# Minibinder mutants against glyoxalase

The target was glyoxalase.

Target sequence: MRITATAVSLNVDDVPASVAFLTRHFGFEEVMSADGFSSLAREDAANVIFLRRGLEVLPEGFREQRAAGLILAFTVEDLDGEYARLREEGAPVVLPLREEPWGERLFQVQDPNGVLIELVSWEKPGK

Starting binder sequence: GTPRVYVNGEKASEYNGYRALPFKYRGEDYALIMDLETKEMHSYRLEPADPDDPDIRVAVLDDENLVNIPEEDLEFVKRLVKSSKVN

The structures and outcomes below all came from computation, and are plausible predictions that have not been checked by measurement.

## The binder's helix and its surroundings

The predicted binding outlook for I69L+L74K+V77L was neutral, and the starting design remained the baseline. Val77, on the binder's helix, lay against the target's Met32 and Phe37, and the slightly larger leucine kept both partners. The binder's Ile69, in the preceding loop, and Leu74, on the helix, had only grazed Met32, and their replacements made no lasting contact. The binder's Phe23 also slipped off Met32. One aliphatic side chain apparently served about as well as another at position 77.

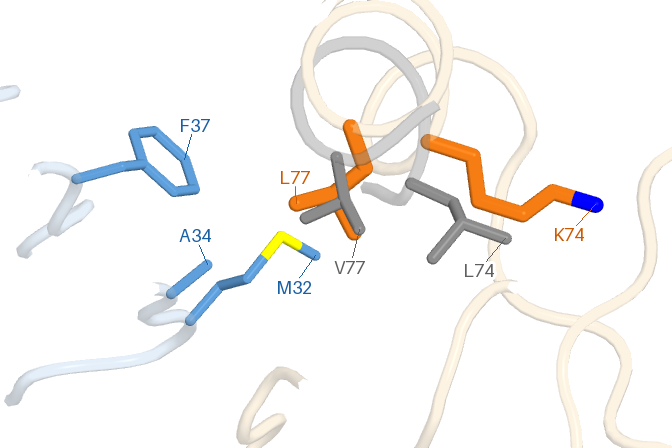
V77L and L74K beside the target's Met32, Ala34 and Phe37, with old side chains in gray, new ones in orange and target residues in blue. Dashes in these pictures mark polar contacts in a single prediction; the description keeps to bonds found in a majority of the models.

Predicted affinity for the L74I+K78P+K85L mutant went down. Ile74 sat more firmly on the target's Met32 than leucine had, while binder positions 78, in the helix, and 85, in the loop after it, had no steady contact before or after. Nearby, the binder's Phe76 moved off the target's Val57 and onto Ile49. Proline lacks the backbone NH that a helix uses for hydrogen bonding, so Pro78 may have distorted this binding surface, although it was not tested alone.

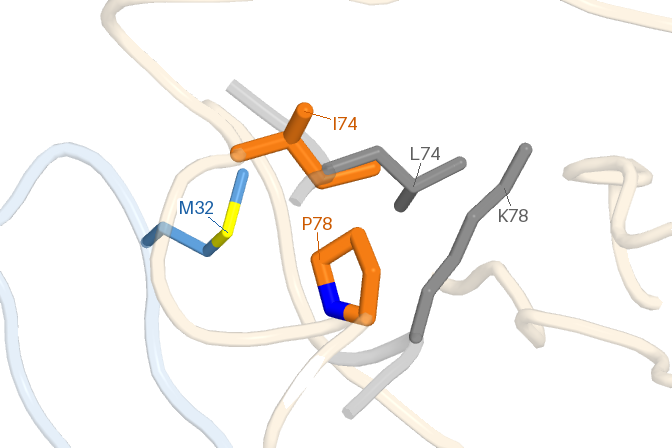
L74I and K78P, shown with the target's Met32.

With T2S+K24R+V77S, affinity for the target probably decreased. Ser2, in the binder's N-terminal loop, brushed the target's Asp35 just as threonine had. Arg24, in the binder's third strand, kept the backbone hydrogen bond that lysine had made with the target's Ser33. The clearest change was Ser77, which hardly reached the target's Met32 and Phe37. Elsewhere, the binder's Leu21 took over from Phe23 against the target's Ala34. The likeliest cost was putting a small, polar side chain where valine had covered a hydrophobic patch.

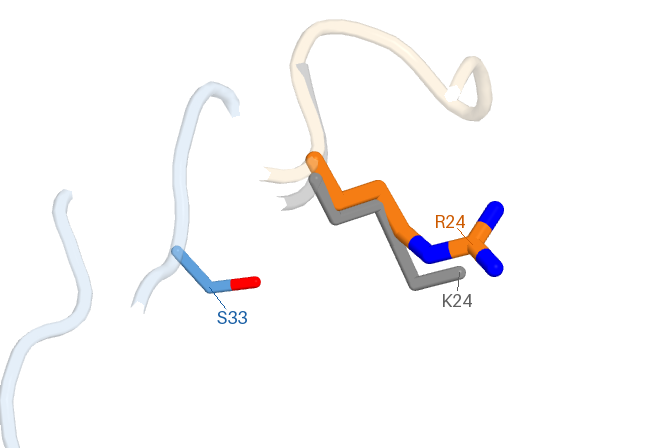
K24R next to the target's Ser33.

With T2I+E72S+V77L, the binder was expected to bind about as tightly as the baseline. Leu77 again preserved the contacts with the target's Met32 and Phe37. Ile2 settled against the target's Asp35, which threonine had only skimmed, and the binder's Phe23 lost its contact with Ala34. Position 72, on the helix, had no steady partner as either glutamate or serine. This was further evidence that leucine suited position 77, though the mutant was not carried forward.

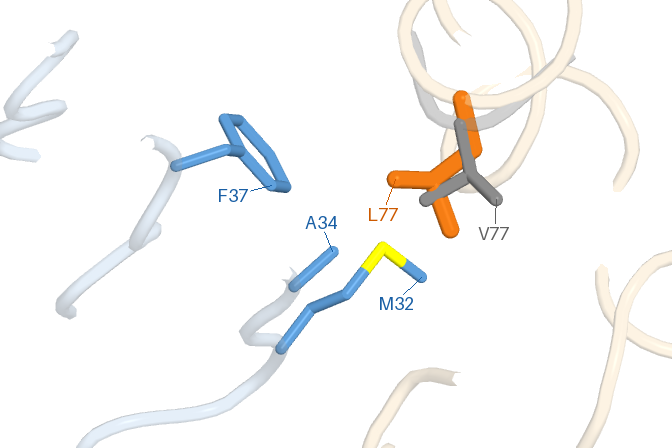
V77L with the target's Met32, Ala34 and Phe37.

Put simply, L80Y left the binder's predicted hold on the target much as before. Leu80, a turn along the helix from Val77, had rested on the target's Phe37 and Val57. Tyrosine instead lay against the target's loop residues Asp35 and Leu55 and formed a hydrogen bond to the Asp35 backbone. The binder also lost the contacts of Phe23 with Ala34 and of Val77 with Phe37. The new interactions seemed only to pay for the hydrophobic packing given up, and Leu80 stayed.

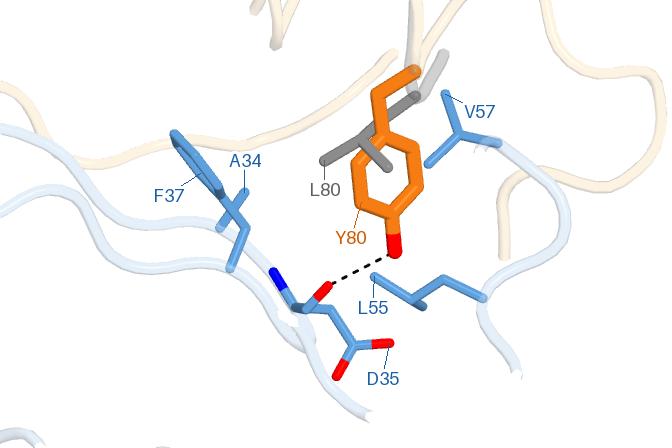
L80Y among the target's Ala34, Asp35, Phe37, Leu55 and Val57.

## The paired strands and the Met32–Phe37 patch

For P22L+K24Y+K85M, the modelled binding outlook was neutral. In the binder's third strand, Tyr24 kept the backbone bond to the target's Ser33 and added packing against Val31, Met32 and Ser33. However, the binder's Tyr25 and Arg26 both stopped packing against Val31. Leu22 lightly touched the target from Ser33 to Asp35, where proline had brushed only Ala34, and Met85 made no lasting contact. The backbone bond had survived with lysine, arginine and tyrosine at position 24, as suits an interaction that does not use the side chain.

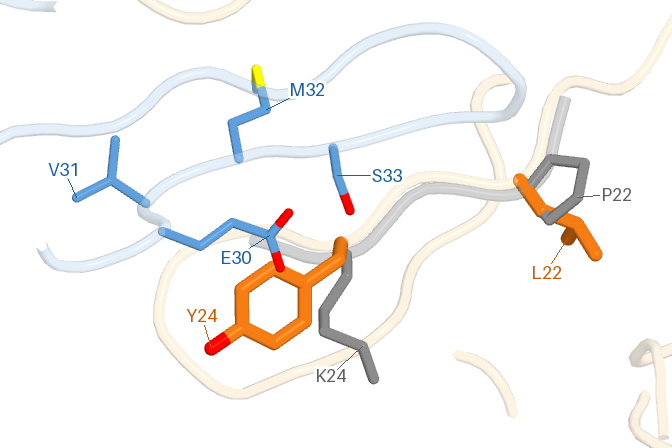
K24Y and P22L alongside the target's Glu30, Val31, Met32 and Ser33.

Predicted affinity for the V77K mutant fell steeply. Valine had sat against the target's Met32 and Phe37, and with lysine in its place no reliable bound arrangement was found. As a single mutation, this tied the loss directly to binder position 77. Burying a charged amine against methionine and phenylalanine would strip away its water without supplying a counter-charge, which probably explained the size of the drop.

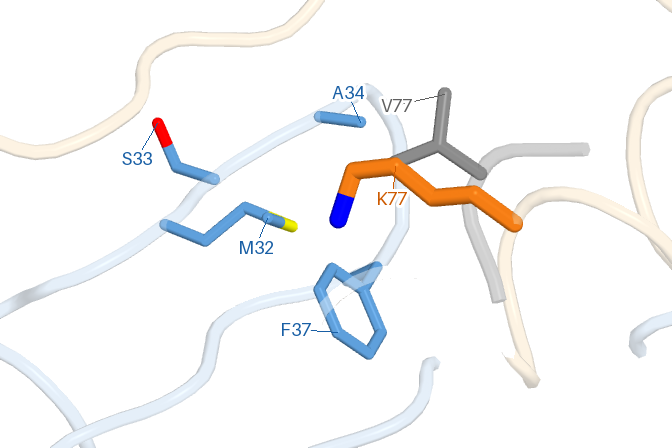
V77K with the target's Met32, Ser33, Ala34 and Phe37.

With L74I+V77W+S83V, affinity probably decreased. Trp77 kept valine's partners, the target's Met32 and Phe37, and extended to Ala34, which the binder's Phe23 stopped contacting. Ile74 pressed against Met32 more than leucine had. Val83, late in the helix, packed against the target's Val57, where serine had only skimmed Glu56 and Val57. The added contacts did not explain the decline. Tryptophan may have been too bulky here, but L74I had also appeared in an earlier mutant predicted to bind less well, so the cause remained open.

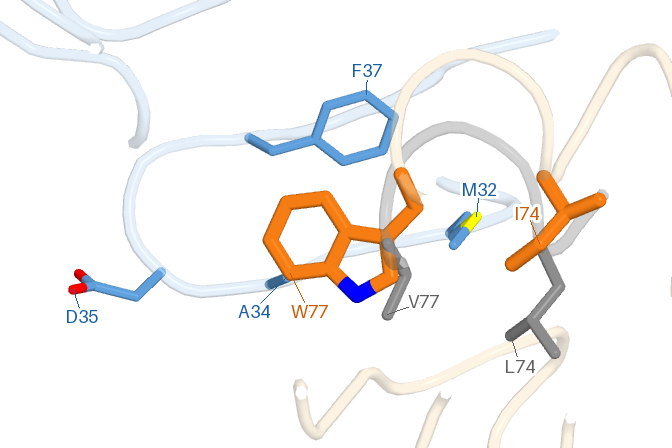
V77W and L74I with the target's Met32, Ala34, Asp35 and Phe37.

With F23E+R26P+L74F, the binder was expected to bind far less tightly. The mutant had no trustworthy bound structure, so only the old contacts offered clues. The binder's Phe23, in the third strand, had covered the target's Met32 and Ala34, a poor setting for glutamate. Arg26, in the loop just beyond, had packed against the target's Val31 and shared a backbone hydrogen bond with it, which proline could disrupt. Phe74 added bulk where leucine had only grazed Met32. Any of these could have contributed.

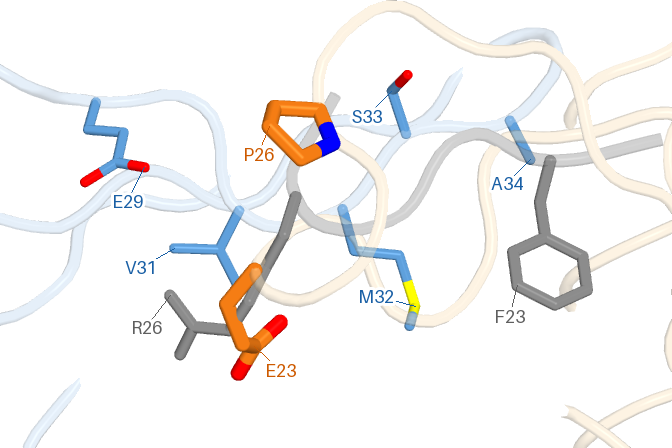
F23E and R26P, laid onto the baseline's pose, with the target's Glu29, Val31, Met32, Ser33 and Ala34.

## The binder's periphery

In short, K85R was predicted to leave the binder sticking about as before. The mutation exchanged one long, positive side chain for another in the binder's C-terminal loop. Neither held a steady contact with the target, so there was apparently little to gain or lose.

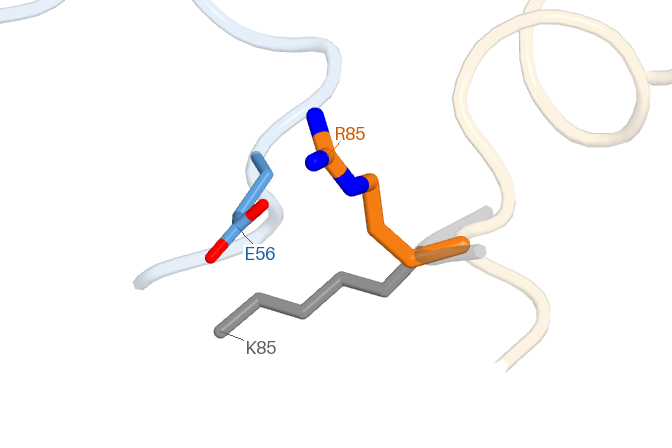
K85R and the target's Glu56.

The computed binding outlook for M41Y was neutral. Position 41, in the binder's fifth strand, lay away from the target with either methionine or tyrosine. The aromatic ring seemed to be tolerated but had no target surface to cover, and the starting design was still the baseline.

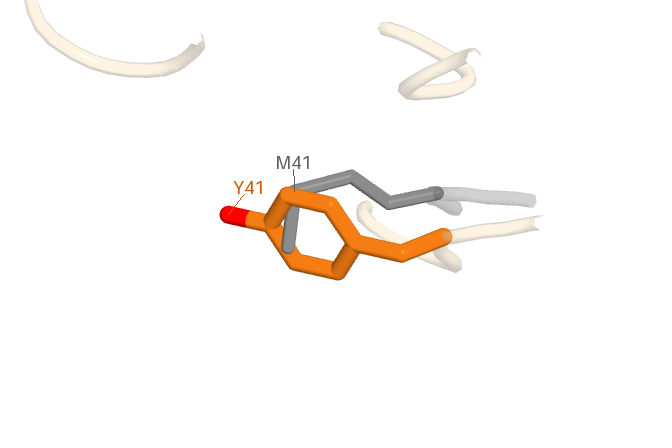
M41Y, with no target residue near enough to be drawn.

## The surface around the target's Leu51

Predicted affinity for the F76W mutant went up. On the binder's helix, Phe76 had nestled against the target's Phe37 and Leu51, both in strands, and Val57, in a loop. Tryptophan kept all of these and also reached the target's Ile49. Its larger ring system probably filled this broad hydrophobic site more completely while leaving the existing packing intact. No other mutation accompanied it, so the gain belonged to F76W, which became the new baseline.

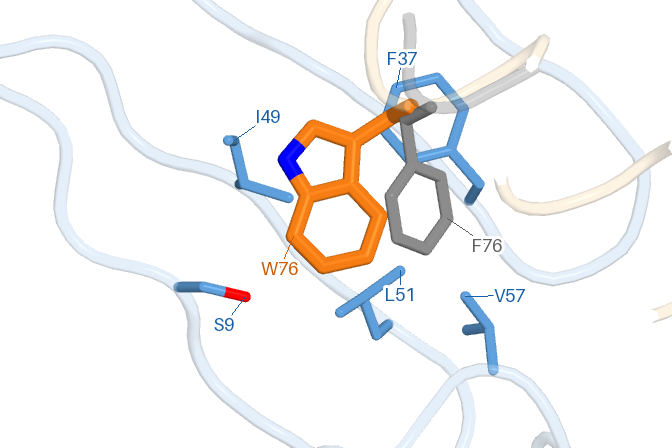
F76W among the target's Ser9, Phe37, Ile49, Leu51 and Val57.

## Around the target's Val31 and Met32

With K24R+Y25D+R26Y added to that baseline, affinity probably decreased sharply. The backbone bonds from binder positions 24 and 26 to the target's Ser33 and Val31 survived. However, Asp25, in the third strand, touched only Met32, whereas tyrosine had also covered Val31. Tyr26 still lay against Val31 but could not make the salt bridge that Arg26 formed with the target's Glu29 in this baseline.

The binder's Trp76 and Ser83 also lost their respective contacts with the target's Ile49 and Val57, while its Ile69 gained packing on Met32 and its Asp73 a hydrogen bond to Ser39. Replacing an aromatic ring with a carboxylate on a hydrophobic surface was a plausible cause of the drop, though not an isolated one.

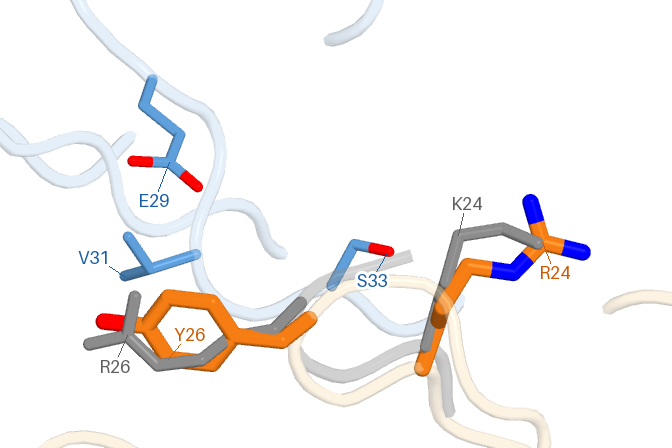
R26Y and K24R with the target's Glu29, Val31 and Ser33.

With R26M+I69Q+L74A, the binder was expected to bind much less tightly. Met26 retained the backbone bond and packing with the target's Val31 but gave up the salt bridge to Glu29. Gln69 lost isoleucine's faint contact with the target's Met32, Ala74 brushed it as leucine had, and the binder's Asp73 moved in against it. These modest shifts did not fully account for so large a fall. Removing hydrophobic bulk at positions 69 and 74 may also have loosened the binder's own packing around the helix.

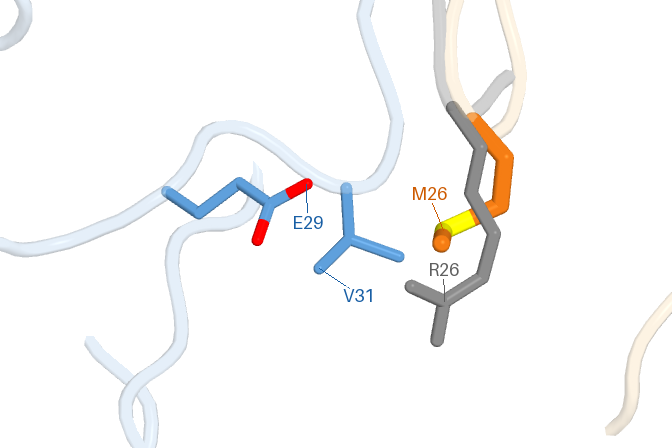
R26M with the target's Glu29 and Val31.

Put simply, I69W+D73V+L74M weakened the binder's predicted grip. All three original residues, at the start of the helix and in the loop before it, had skimmed the target's Met32. Val73 still did, but Trp69 and Met74 had no steady contact. The extra hydrophobic surface therefore bought no new packing against the target, and the loss of such light contacts was a weak explanation for the decline.

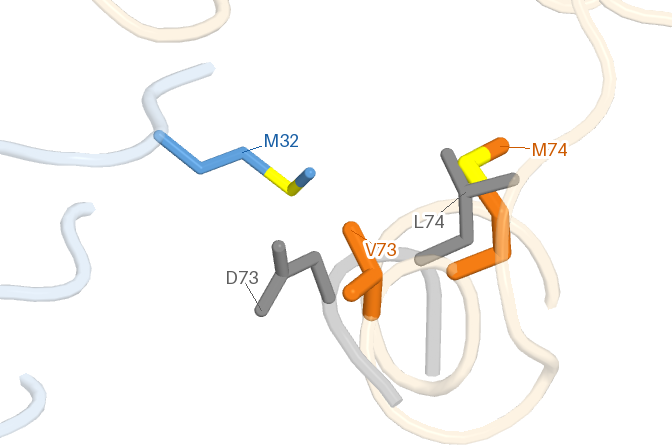
D73V and L74M near the target's Met32.

The predicted binding outlook for D29H+H42F+D73E was strongly positive, and this mutant became the baseline. Binder positions 29 and 42, in the fourth and fifth strands, had no steady target contact before or after. On the helix, the longer Glu73 brushed the target's Val31 as well as Met32, which aspartate had already grazed. The binder's Glu10 came to rest against the target's Asp35 despite their like charges, and the binder's Arg26 lost its salt bridge to the target's Glu29.

These contacts did not explain the gain. The strand mutations might have steadied the binder's fold, but none of the three was tested separately. The result did suggest that the Arg26 salt bridge was dispensable.

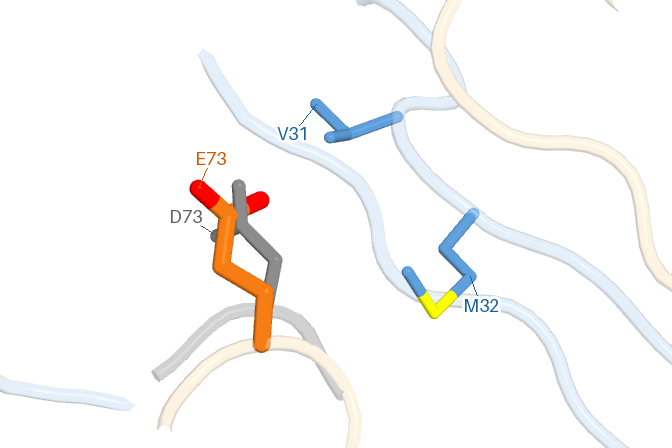
D73E beside the target's Val31 and Met32.

## The whole interface

The best design overall carried D29H+H42F+D73E+F76W. It was predicted to bind far better than the starting design, with a confidently modelled interface.

Final binder sequence: GTPRVYVNGEKASEYNGYRALPFKYRGEHYALIMDLETKEMFSYRLEPADPDDPDIRVAVLDDENLVNIPEEELEWVKRLVKSSKVN

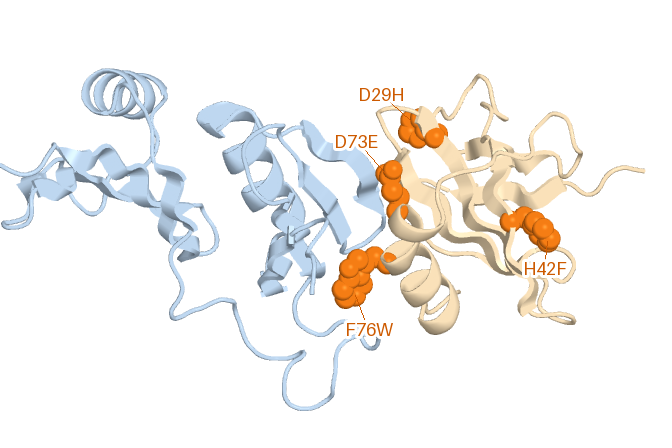
The final complex, with the target in pale blue, the binder in pale orange and the side chains that differ from the start as orange spheres.

The predictions favored a binder that paired a strand with the target's Val31–Ser33 segment and laid a helix over the adjoining hydrophobic surface. Binder positions 24 and 26 supplied the backbone hydrogen bonds, while the aromatic Phe23 covered the target's Met32 and Tyr25 covered Val31 and Met32. Position 24 accepted varied side chains. Arginine was the safest choice at 26, since every mutant replacing it fared far worse, although always alongside other mutations.

On the helix, the predictions favored a large aromatic at position 76, where tryptophan finally lay against the target's Phe37, Leu51, Val57 and Leu58. Position 77 suited a medium aliphatic, valine or leucine, against Met32. The binder's Arg79 rested on the target's Val57, and Leu80 on Phe37 and Leu55, with tyrosine an even trade at 80. His29, Phe42 and Glu73 were best kept as a set.

The clearest thing to avoid was lysine at position 77. Serine or tryptophan there, acidic residues at 23 or 25, and proline at 26 or 78 were also suspect, on the weaker evidence of combined mutants. Extra contacts alone were a poor guide to predicted affinity: the one gain traced to a single mutation came from extending a hydrophobic fit while keeping its existing partners.